The target is a YacL family protein from Pseudoalteromonas. Its binding site spans a patch of β-strands, acidic loops and a short helical segment, and the binder is a nanobody (VHH).

Target sequence: MEYQFIRDPIAGLKVRISDEQALIARWLNEELDKSEVAELVARCHMMTKGQPAWVRLGNEIRFTLNADEALFEAHALFQEGDDISQYADDALELDDHGLVAGCGFEDFVALLMAWQAFIAGK

Starting nanobody: DVQLVESGGGLVQPGGSLRLSCAASESLFRFSIMAWYRQGPGEQRELVAVISGSGLTRYADSVKGRFTISRDNAKNMVYLLMSNLRPEDTAVYYCNRFRREPWGQGTQVTVSS

Structure prediction before any mutation:
């Protein structure tokens, strides 16, 4: 996973991640505050194999974590609404990169800890 | 390289049931949003059901309450349990990652008395 931490003069502290993982960057930039990051780092250190997945519902992104992987899923497709039969058309402007992202647990923990250090000013 | 093979179709009477299977060849399957689509005679392909990597599901209005999508990430399998089948369910059924190509050959479901 390739990522870059940025001090944006307008938007503040941000992370940019490659296109396939852009949803992870959006989640870090927009859906977690400092205290939540710290709590999640602690949770990652206590995770063991065989535990049920832990779920966090953000404003736009459902996060699912177990000892093997982290999964990020945009809510929109799975919310109650219009008949989904229409979404077969490739002309719709939704793509995979805006709907789902994932990475291995070890990569996620490394990213999360690096982000924690960055937003703390280290 | 992702390969998807549909199976389990057949001829069934109205009110009957079938279980479709989809075998995926790719280990990244568990992150993907997987979907079943269908295309009836002379019709455009339509989305029938979706399932997220975490198991969230949604269904087309025409099949809600009658069809159940499920997945087994350990086996890289997606299933569609179809019950109370109707003649309008007659179609070739396709499995794929949501809004991805290429398409497999599909599996024919025919509901006829």
């Amino acid at each position: 996973m390739e990522y870059q931490f940025i001090r944006d003069p307008i938007a503040g502290l941000k992370v940019r991640i490659s296109d396939e993982q852009a949803l992870i960057a959006r989640w870090l930039n927009e859906e977690l505050d400092k205290s939540e990051v710290a709590e999640l780092v602690a949770r990652c250190h206590m995770m063991t194999k065989g535990q049920p997945a832990w779920v966090r519902l953000g404003n736009e992104i459902r996060f699912t974590l177990n000892a093997d992987e982290a999964l990020f899923e945009a809510h929109a497709l799975f919310q109650e609404g219009d008949d989904i039969s229409q979404y077969a058309d490739d002309a719709l402007e939704l793509d995979d990169h805006g709907l789902v992202a994932g990475c291995g647990f070890e990569d996620f923990v490394a990213l999360l800890m690096a982000w924690q250090a960055f937003i703390a000013g280290k | 390289d992702v390969q998807l093979v549909e199976s389990g179709g057949g001829l069934v009477q109205p009110g009957g049931s079938l279980r479709l299977s989809c075998a995926a060849s790719e280990s990244l399957f568990r992150f993907s949003i997987m979907a079943w689509y269908r295309q009836g005679p002379g019709e455009q392909r339509e989305l029938v059901a979706v399932i997220s990597g975490s198991g969230l599901t949604r269904y087309a209005d025409s099949v809600k309450g009658r069809f159940t999508i499920s997945r087994d990430n350990a086996k890289n399998m997606v299933y569609l349990l179809m019950s109370n089948l109707r003649p309008e369910d007659t179609a070739v059924y396709y499995c794929n990652r949501f809004r991805r190509e290429p398409w497999g050959q599909g599996t024919q479901v025919t509901v006829s008395s």

All structures and binding outcomes here are computed, not measured. Residues are numbered sequentially along each chain, not by an antibody convention.

In the starting model, the binder's CDR1 loop places F31 on the target's strands and I33 against target L77, F78 and L99. CDR2 hydrogen-bonds to target E73 and gathers around target F78, while CDR3 reaches the loop carrying target L94 and D96. Framework residues meet the region around target I84.

## Variant 1: S52→T/R58→N

The CDR2 pair S52→T/R58→N gives a poorer predicted binder than the starting design, which remains the running best. S52 originally hydrogen-bonds to target E73, while R58 bonds to the backbone of target L77, Q79 and D82 and lies against F78 and I84. The variant cannot be placed reliably. Asparagine may be too short to reach that backbone, but the two mutations' effects cannot be separated.

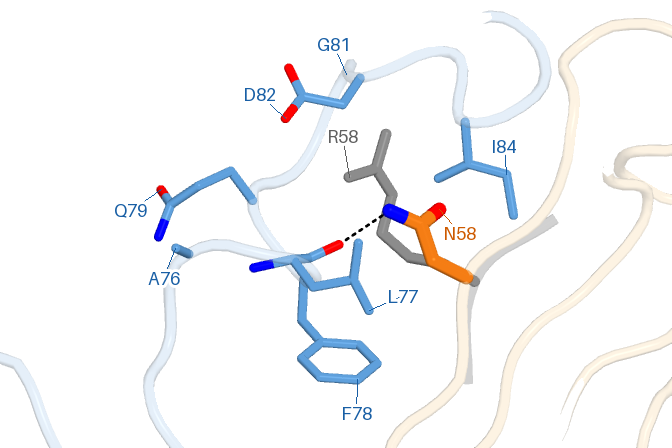
R58→N near target L77, F78, Q79, D82 and I84, with the old side chain gray, the new one orange and target residues blue. The close-ups each come from a single predicted structure, whose polar contacts are dashed; the description keeps to bonds found in a majority of the models.

## Variant 2: L56→F

L56→F, in CDR2, is predicted to be severely damaging and is dropped. Leucine rests against target R62 and F78, whereas phenylalanine yields no dependable binding geometry. Both are hydrophobic, so the ring's size or shape is the likely difficulty.

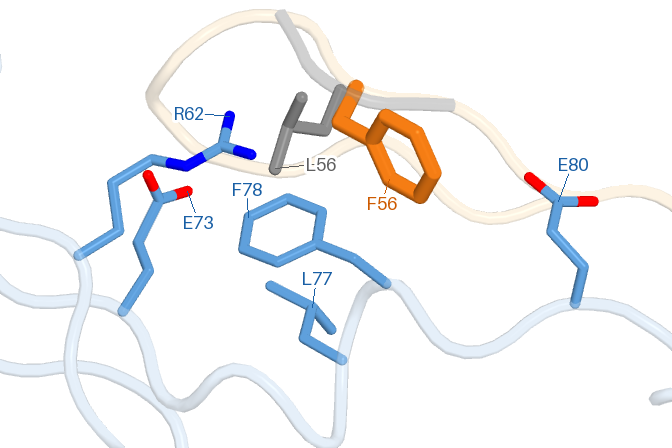
L56→F beside target R62, E73 and F78.

## Variant 3: R58→Y

With R58→Y in CDR2, the nanobody is far less likely to bind, by the model, and arginine stays. No trustworthy complex emerges. Arginine's flexible, hydrogen-donating side chain suits the backbone of target L77, Q79 and D82, and a rigid ring with one hydroxyl probably cannot follow that loop as well.

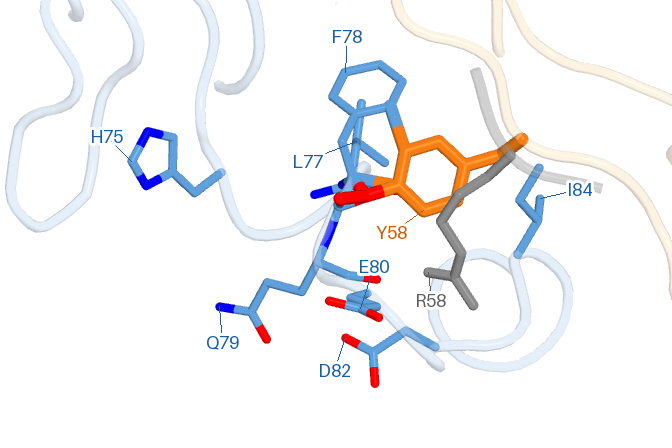
R58→Y with target L77, F78, Q79, D82 and I84.

## Variant 4: S52→G

The CDR2 mutation S52→G outperforms the starting design in silico and becomes the running best. Serine's hydrogen bond to target E73 and its packing on F78 give way to glancing contact, while binder I33 gains contact with target V100. Removing the side chain may let neighbouring residues settle more favorably, outweighing the lost bond.

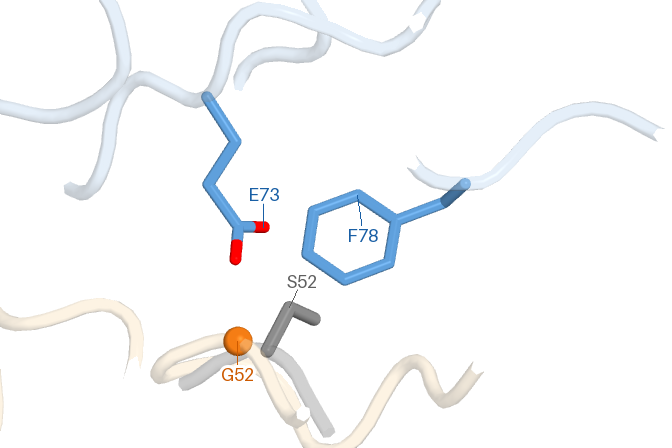
S52→G next to target E73 and F78.

## Variant 5: F31→R

F31→R, in CDR1, underperforms the running best in silico and is not kept. Phenylalanine lies on target E69, G102 and C103. Arginine forms a salt bridge with target E69 and contacts L71, G102 and C103, yet this does not compensate. A flat ring may cover this strand surface better than a flexible, charged chain.

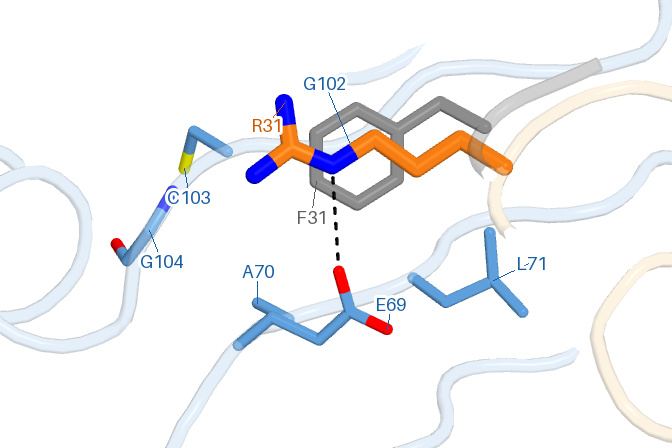
F31→R over target E69, L71, G102 and C103.

## Variant 6: F31→A

F31→A makes a poorer predicted binder and is set aside. In place of the ring's packing, alanine only grazes target L71, V100 and G102, and binder I33 loses target L99. A methyl group appears too small to cover the patch.

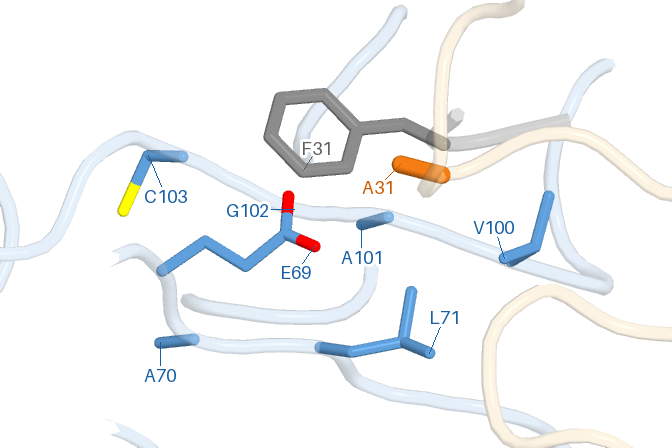
F31→A with target E69, L71, V100 and G102.

## Variant 7: F31→I/L56→I

Combining F31→I/L56→I, across CDR1 and CDR2, is predicted to be highly damaging, and neither is retained. I31 contacts target L71 and G102 but gives up E69 and C103. I56 keeps target F78 but loses R62. Binder L47 gains contact with target S85, evidently without offsetting these changes. This variant alone cannot show which isoleucine is responsible.

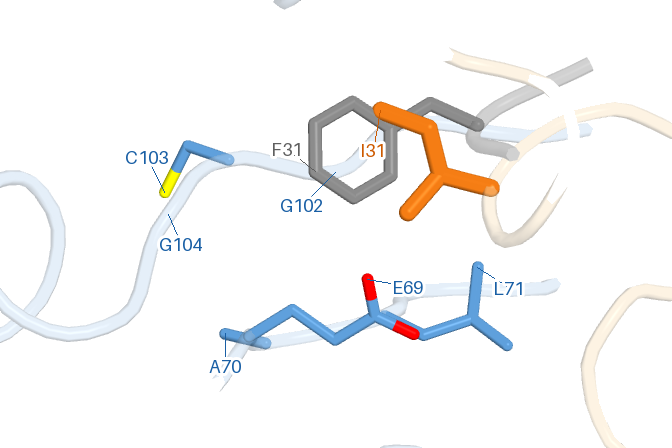
F31→I against target E69, L71, G102 and C103.

## Variant 8: R99→N

R99→N, in CDR3, is predicted to be advantageous and joins S52→G in the running best. Arginine leans on target L92 and L94, whereas asparagine hydrogen-bonds to the backbone of L94. A short, neutral amide plausibly suits this loop better than a long cation beside leucines.

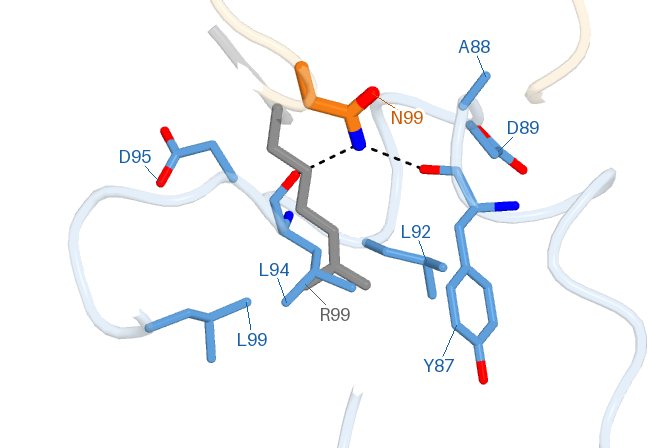
R99→N near target L92, L94 and D95.

## Variant 9: N99→K

N99→K leaves the design less likely to bind, by the model, so asparagine stays in CDR3. Lysine trades the bond to target L94 for bonds to the backbone of target Y87, D89 and L92, and packs against D95. The added bonds bring no net benefit, perhaps because a long, charged side chain is costly to immobilize and strip of water.

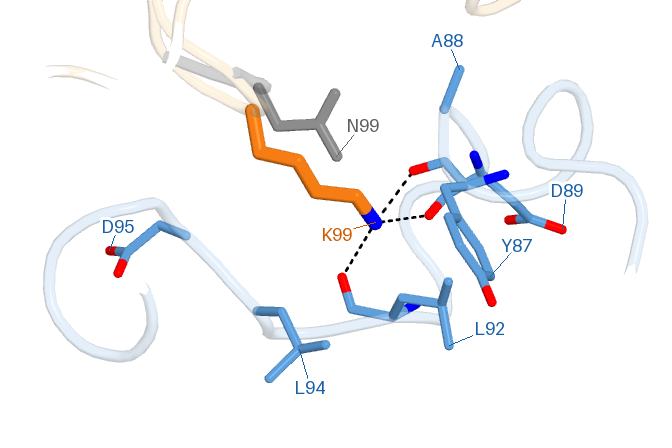
N99→K among target Y87, D89, L92, L94 and D95.

## Variant 10: I33→G/G53→S

The I33→G/G53→S variant is a much poorer predicted binder and is discarded. In the running best, I33 of CDR1 nestles among target L77, F78, L99 and V100, and the backbone of G53 in CDR2 bonds to target E73. The variant has no reliable docked arrangement. Emptying the hydrophobic cluster is a plausible cause, although the serine may contribute.

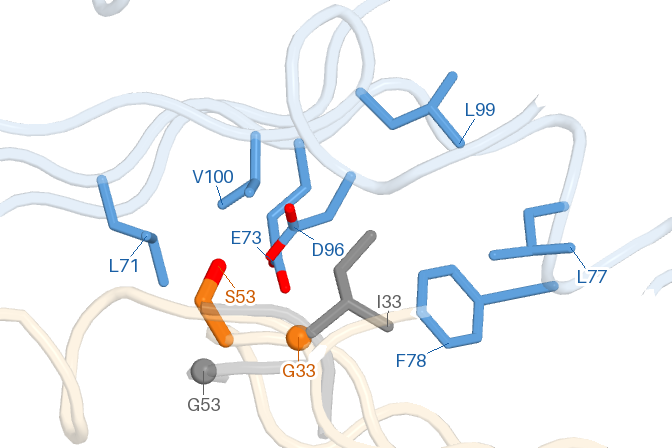
I33→G/G53→S laid onto the earlier design's pose, with target E73, L77, F78, L99 and V100.

## Variant 11: R58→W/Y59→D

R58→W/Y59→D, in CDR2, underperforms by a wide margin in silico and is not adopted. Beforehand, R58 bonds to the backbone of target L77 and D82 and rests on F78 and I84, while binder Y59 just brushes target I84. Afterwards the nanobody's placement is uncertain. The bulky indole, the new negative charge near an acidic loop, or both could be responsible.

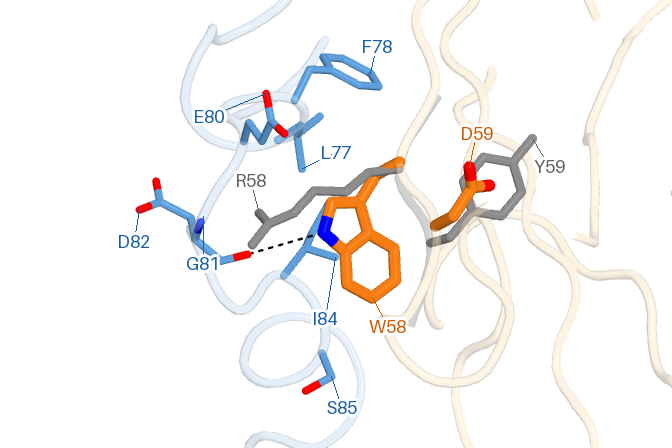
R58→W/Y59→D beside target L77, F78, D82 and I84.

## Variant 12: L56→I

On its own, L56→I makes binding far less likely, by the model, and leucine is kept. As in variant 7, this CDR2 residue holds target F78 but loses R62, so it could account for much of that earlier result. Branching closer to the backbone probably spoils the fit across both target residues.

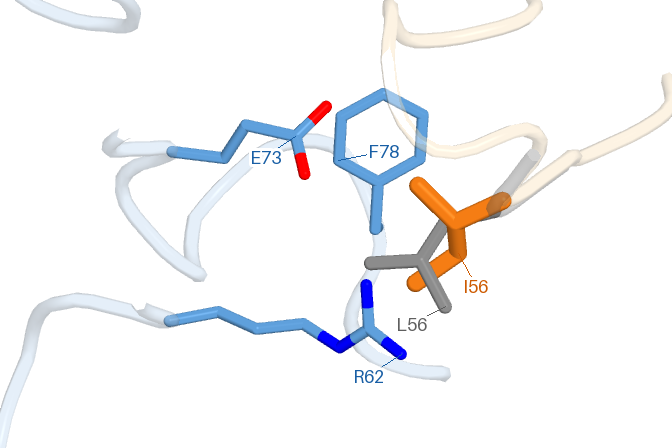
L56→I with target R62, E73 and F78.

## Variant 13: S32→R

The CDR1 mutation S32→R is predicted to be strongly damaging and is left out. Serine skims target D96 and V100, and arginine only skims D96, forming no salt bridge. Binder I33 loses target F78, and binder F98 loses target Y87, suggesting that the larger residue disturbs nearby packing.

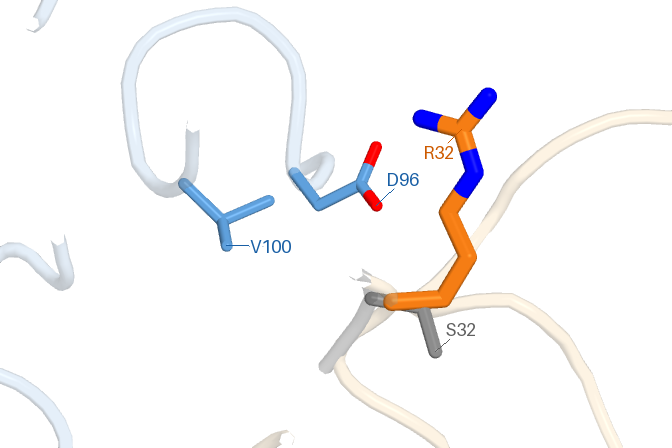
S32→R near target D96 and V100.

## Variant 14: R30→K

R30→K, in CDR1, produces a far poorer predicted binder and is not carried forward. Arginine makes marginal contact with target E69 and G104, and lysine with E69 alone. Framework Y37 of the binder also loses target A88. These small differences do not explain so large an effect.

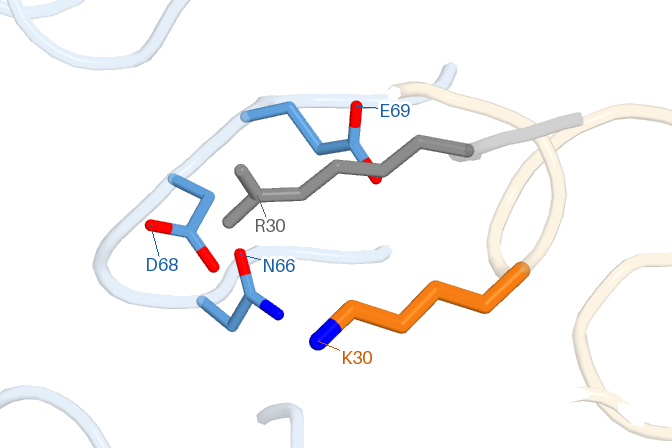
R30→K near target N66, D68 and E69, with the old binder laid onto the new pose.

## Variant 15: R97→D/N99→Q

The CDR3 pair R97→D/N99→Q greatly underperforms in silico, leaving the running best unchanged. R97's salt bridge with target D96 disappears, and aspartate finds no stable partner. Q99 bonds to the backbone of target A88 instead of L94, and binder F98 loses target Y87 and L99. Charge reversal beside an acidic loop is a reasonable suspect, but neither mutation is tested alone.

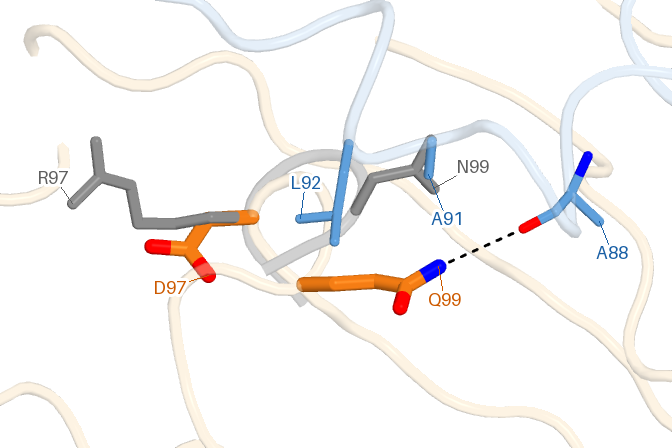
R97→D/N99→Q with target A88, A91 and L92, the old binder laid onto the new pose.

## Variant 16: G53→P/R58→Q

G53→P/R58→Q, in CDR2, gives a better predicted binder, and both mutations enter the running best. Proline exchanges glycine's backbone bond to target E73 for packing against L71, E73 and V100. Glutamine preserves contact with target F78 and I84 and bonds to the backbone of Q79 instead of L77 and D82.

Elsewhere, binder V50 gains contact with target I84, binder Y59 forms a backbone-to-backbone hydrogen bond with that residue, and binder K64 bonds to the backbone of target D82. Binder Y37 and F98 lose target A88 and Y87, respectively. A closer CDR2 fit may explain the gain, which cannot be assigned to either mutation alone.

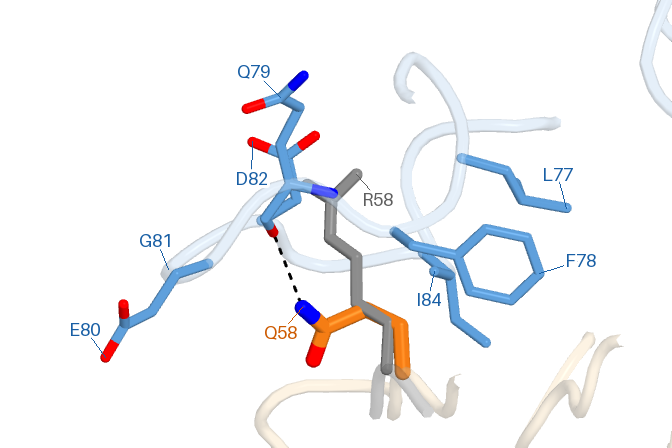
R58→Q alongside target F78, Q79, D82 and I84.

## Variant 17: S32→R

On this new background, S32→R is predicted to be damaging, and serine stays. Its light contact with target D96 and V100 is replaced by a salt bridge to E20. Binder R30 and R100 gain bridges to target E69 and E20, respectively, but binder R97 loses its bridge to target D96. In both backgrounds, arginine here seems to displace existing contacts, and new ion pairs do not make up for it.

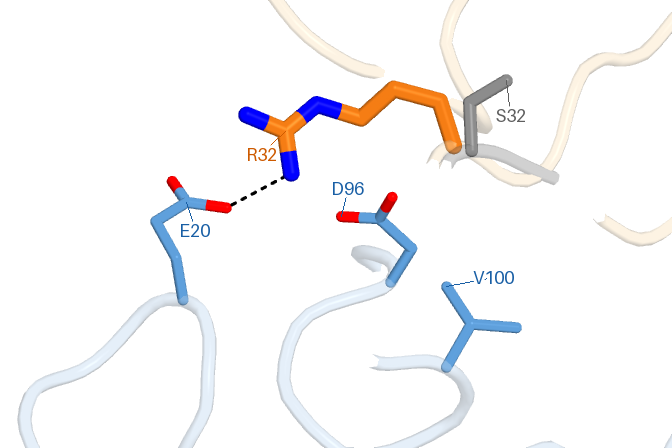
S32→R with target E20, D96 and V100.

## Variant 18: Q58→Y

With Q58→Y in CDR2, the design is much less likely to bind, by the model, and glutamine is retained. Tyrosine leaves target F78 and Q79, bonding to the backbone of D82 and I84 and packing along D82 to I84. Binder I33 gains a backbone bond to target D96 but loses F78, while binder Y59 and D61 lose their backbone bonds to target I84 and D83, respectively. The ring appears to shift the surrounding interface, consistent with the poor predictions for other aromatics here.

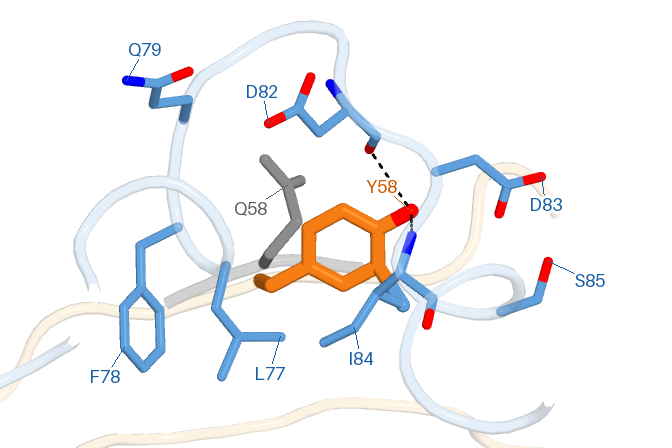
Q58→Y beside target F78, Q79, D82, D83 and I84.

## The final design and the target's preferences

The overall best design is variant 16, carrying S52→G/G53→P/R58→Q/R99→N. It is a far better predicted binder than the starting nanobody, and its interface is modelled with confidence.

Final nanobody: DVQLVESGGGLVQPGGSLRLSCAASESLFRFSIMAWYRQGPGEQRELVAVIGPSGLTQYADSVKGRFTISRDNAKNMVYLLMSNLRPEDTAVYYCNRFNREPWGQGTQVTVSS

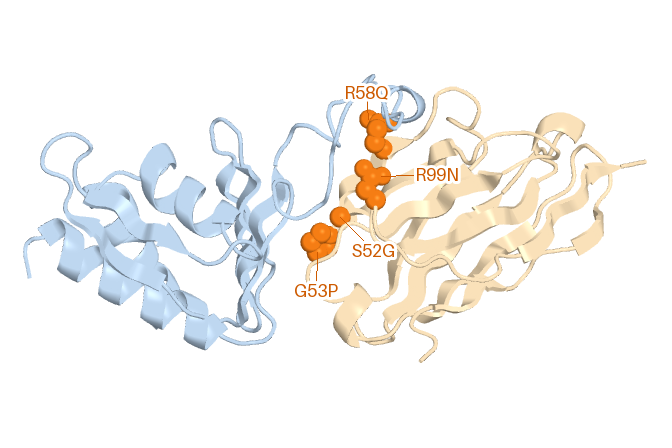
The whole final complex, with the target pale blue, the binder pale orange and side chains that differ from the start as orange spheres.

The predictions favor closely fitted hydrophobic side chains over the target's strands and around its F78. On the binder, phenylalanine at 31 covers target L71, G102 and C103, isoleucine at 33 fills the cluster of target L77, F78, L99 and V100, and leucine at 56 spans target R62 and F78. Glycine is favored over serine at 52, and proline at 53 is favored together with glutamine at 58.

Around this core, the favored design uses neutral amides to engage the target's backbone, with binder Q58 reaching target Q79 and binder N99 reaching target L94. Binder S54 hydrogen-bonds to target E73, and binder R97 and R100 pair with target D96, although none of these three is varied alone.

The predictions argue against aromatics at binder position 58, phenylalanine or isoleucine at 56, alanine or arginine at 31, arginine at 32, long cations at 99 and, for unclear reasons, lysine at 30. Although the site is acidic, they favor preserving the existing fit over adding positive charge or extra polar contacts.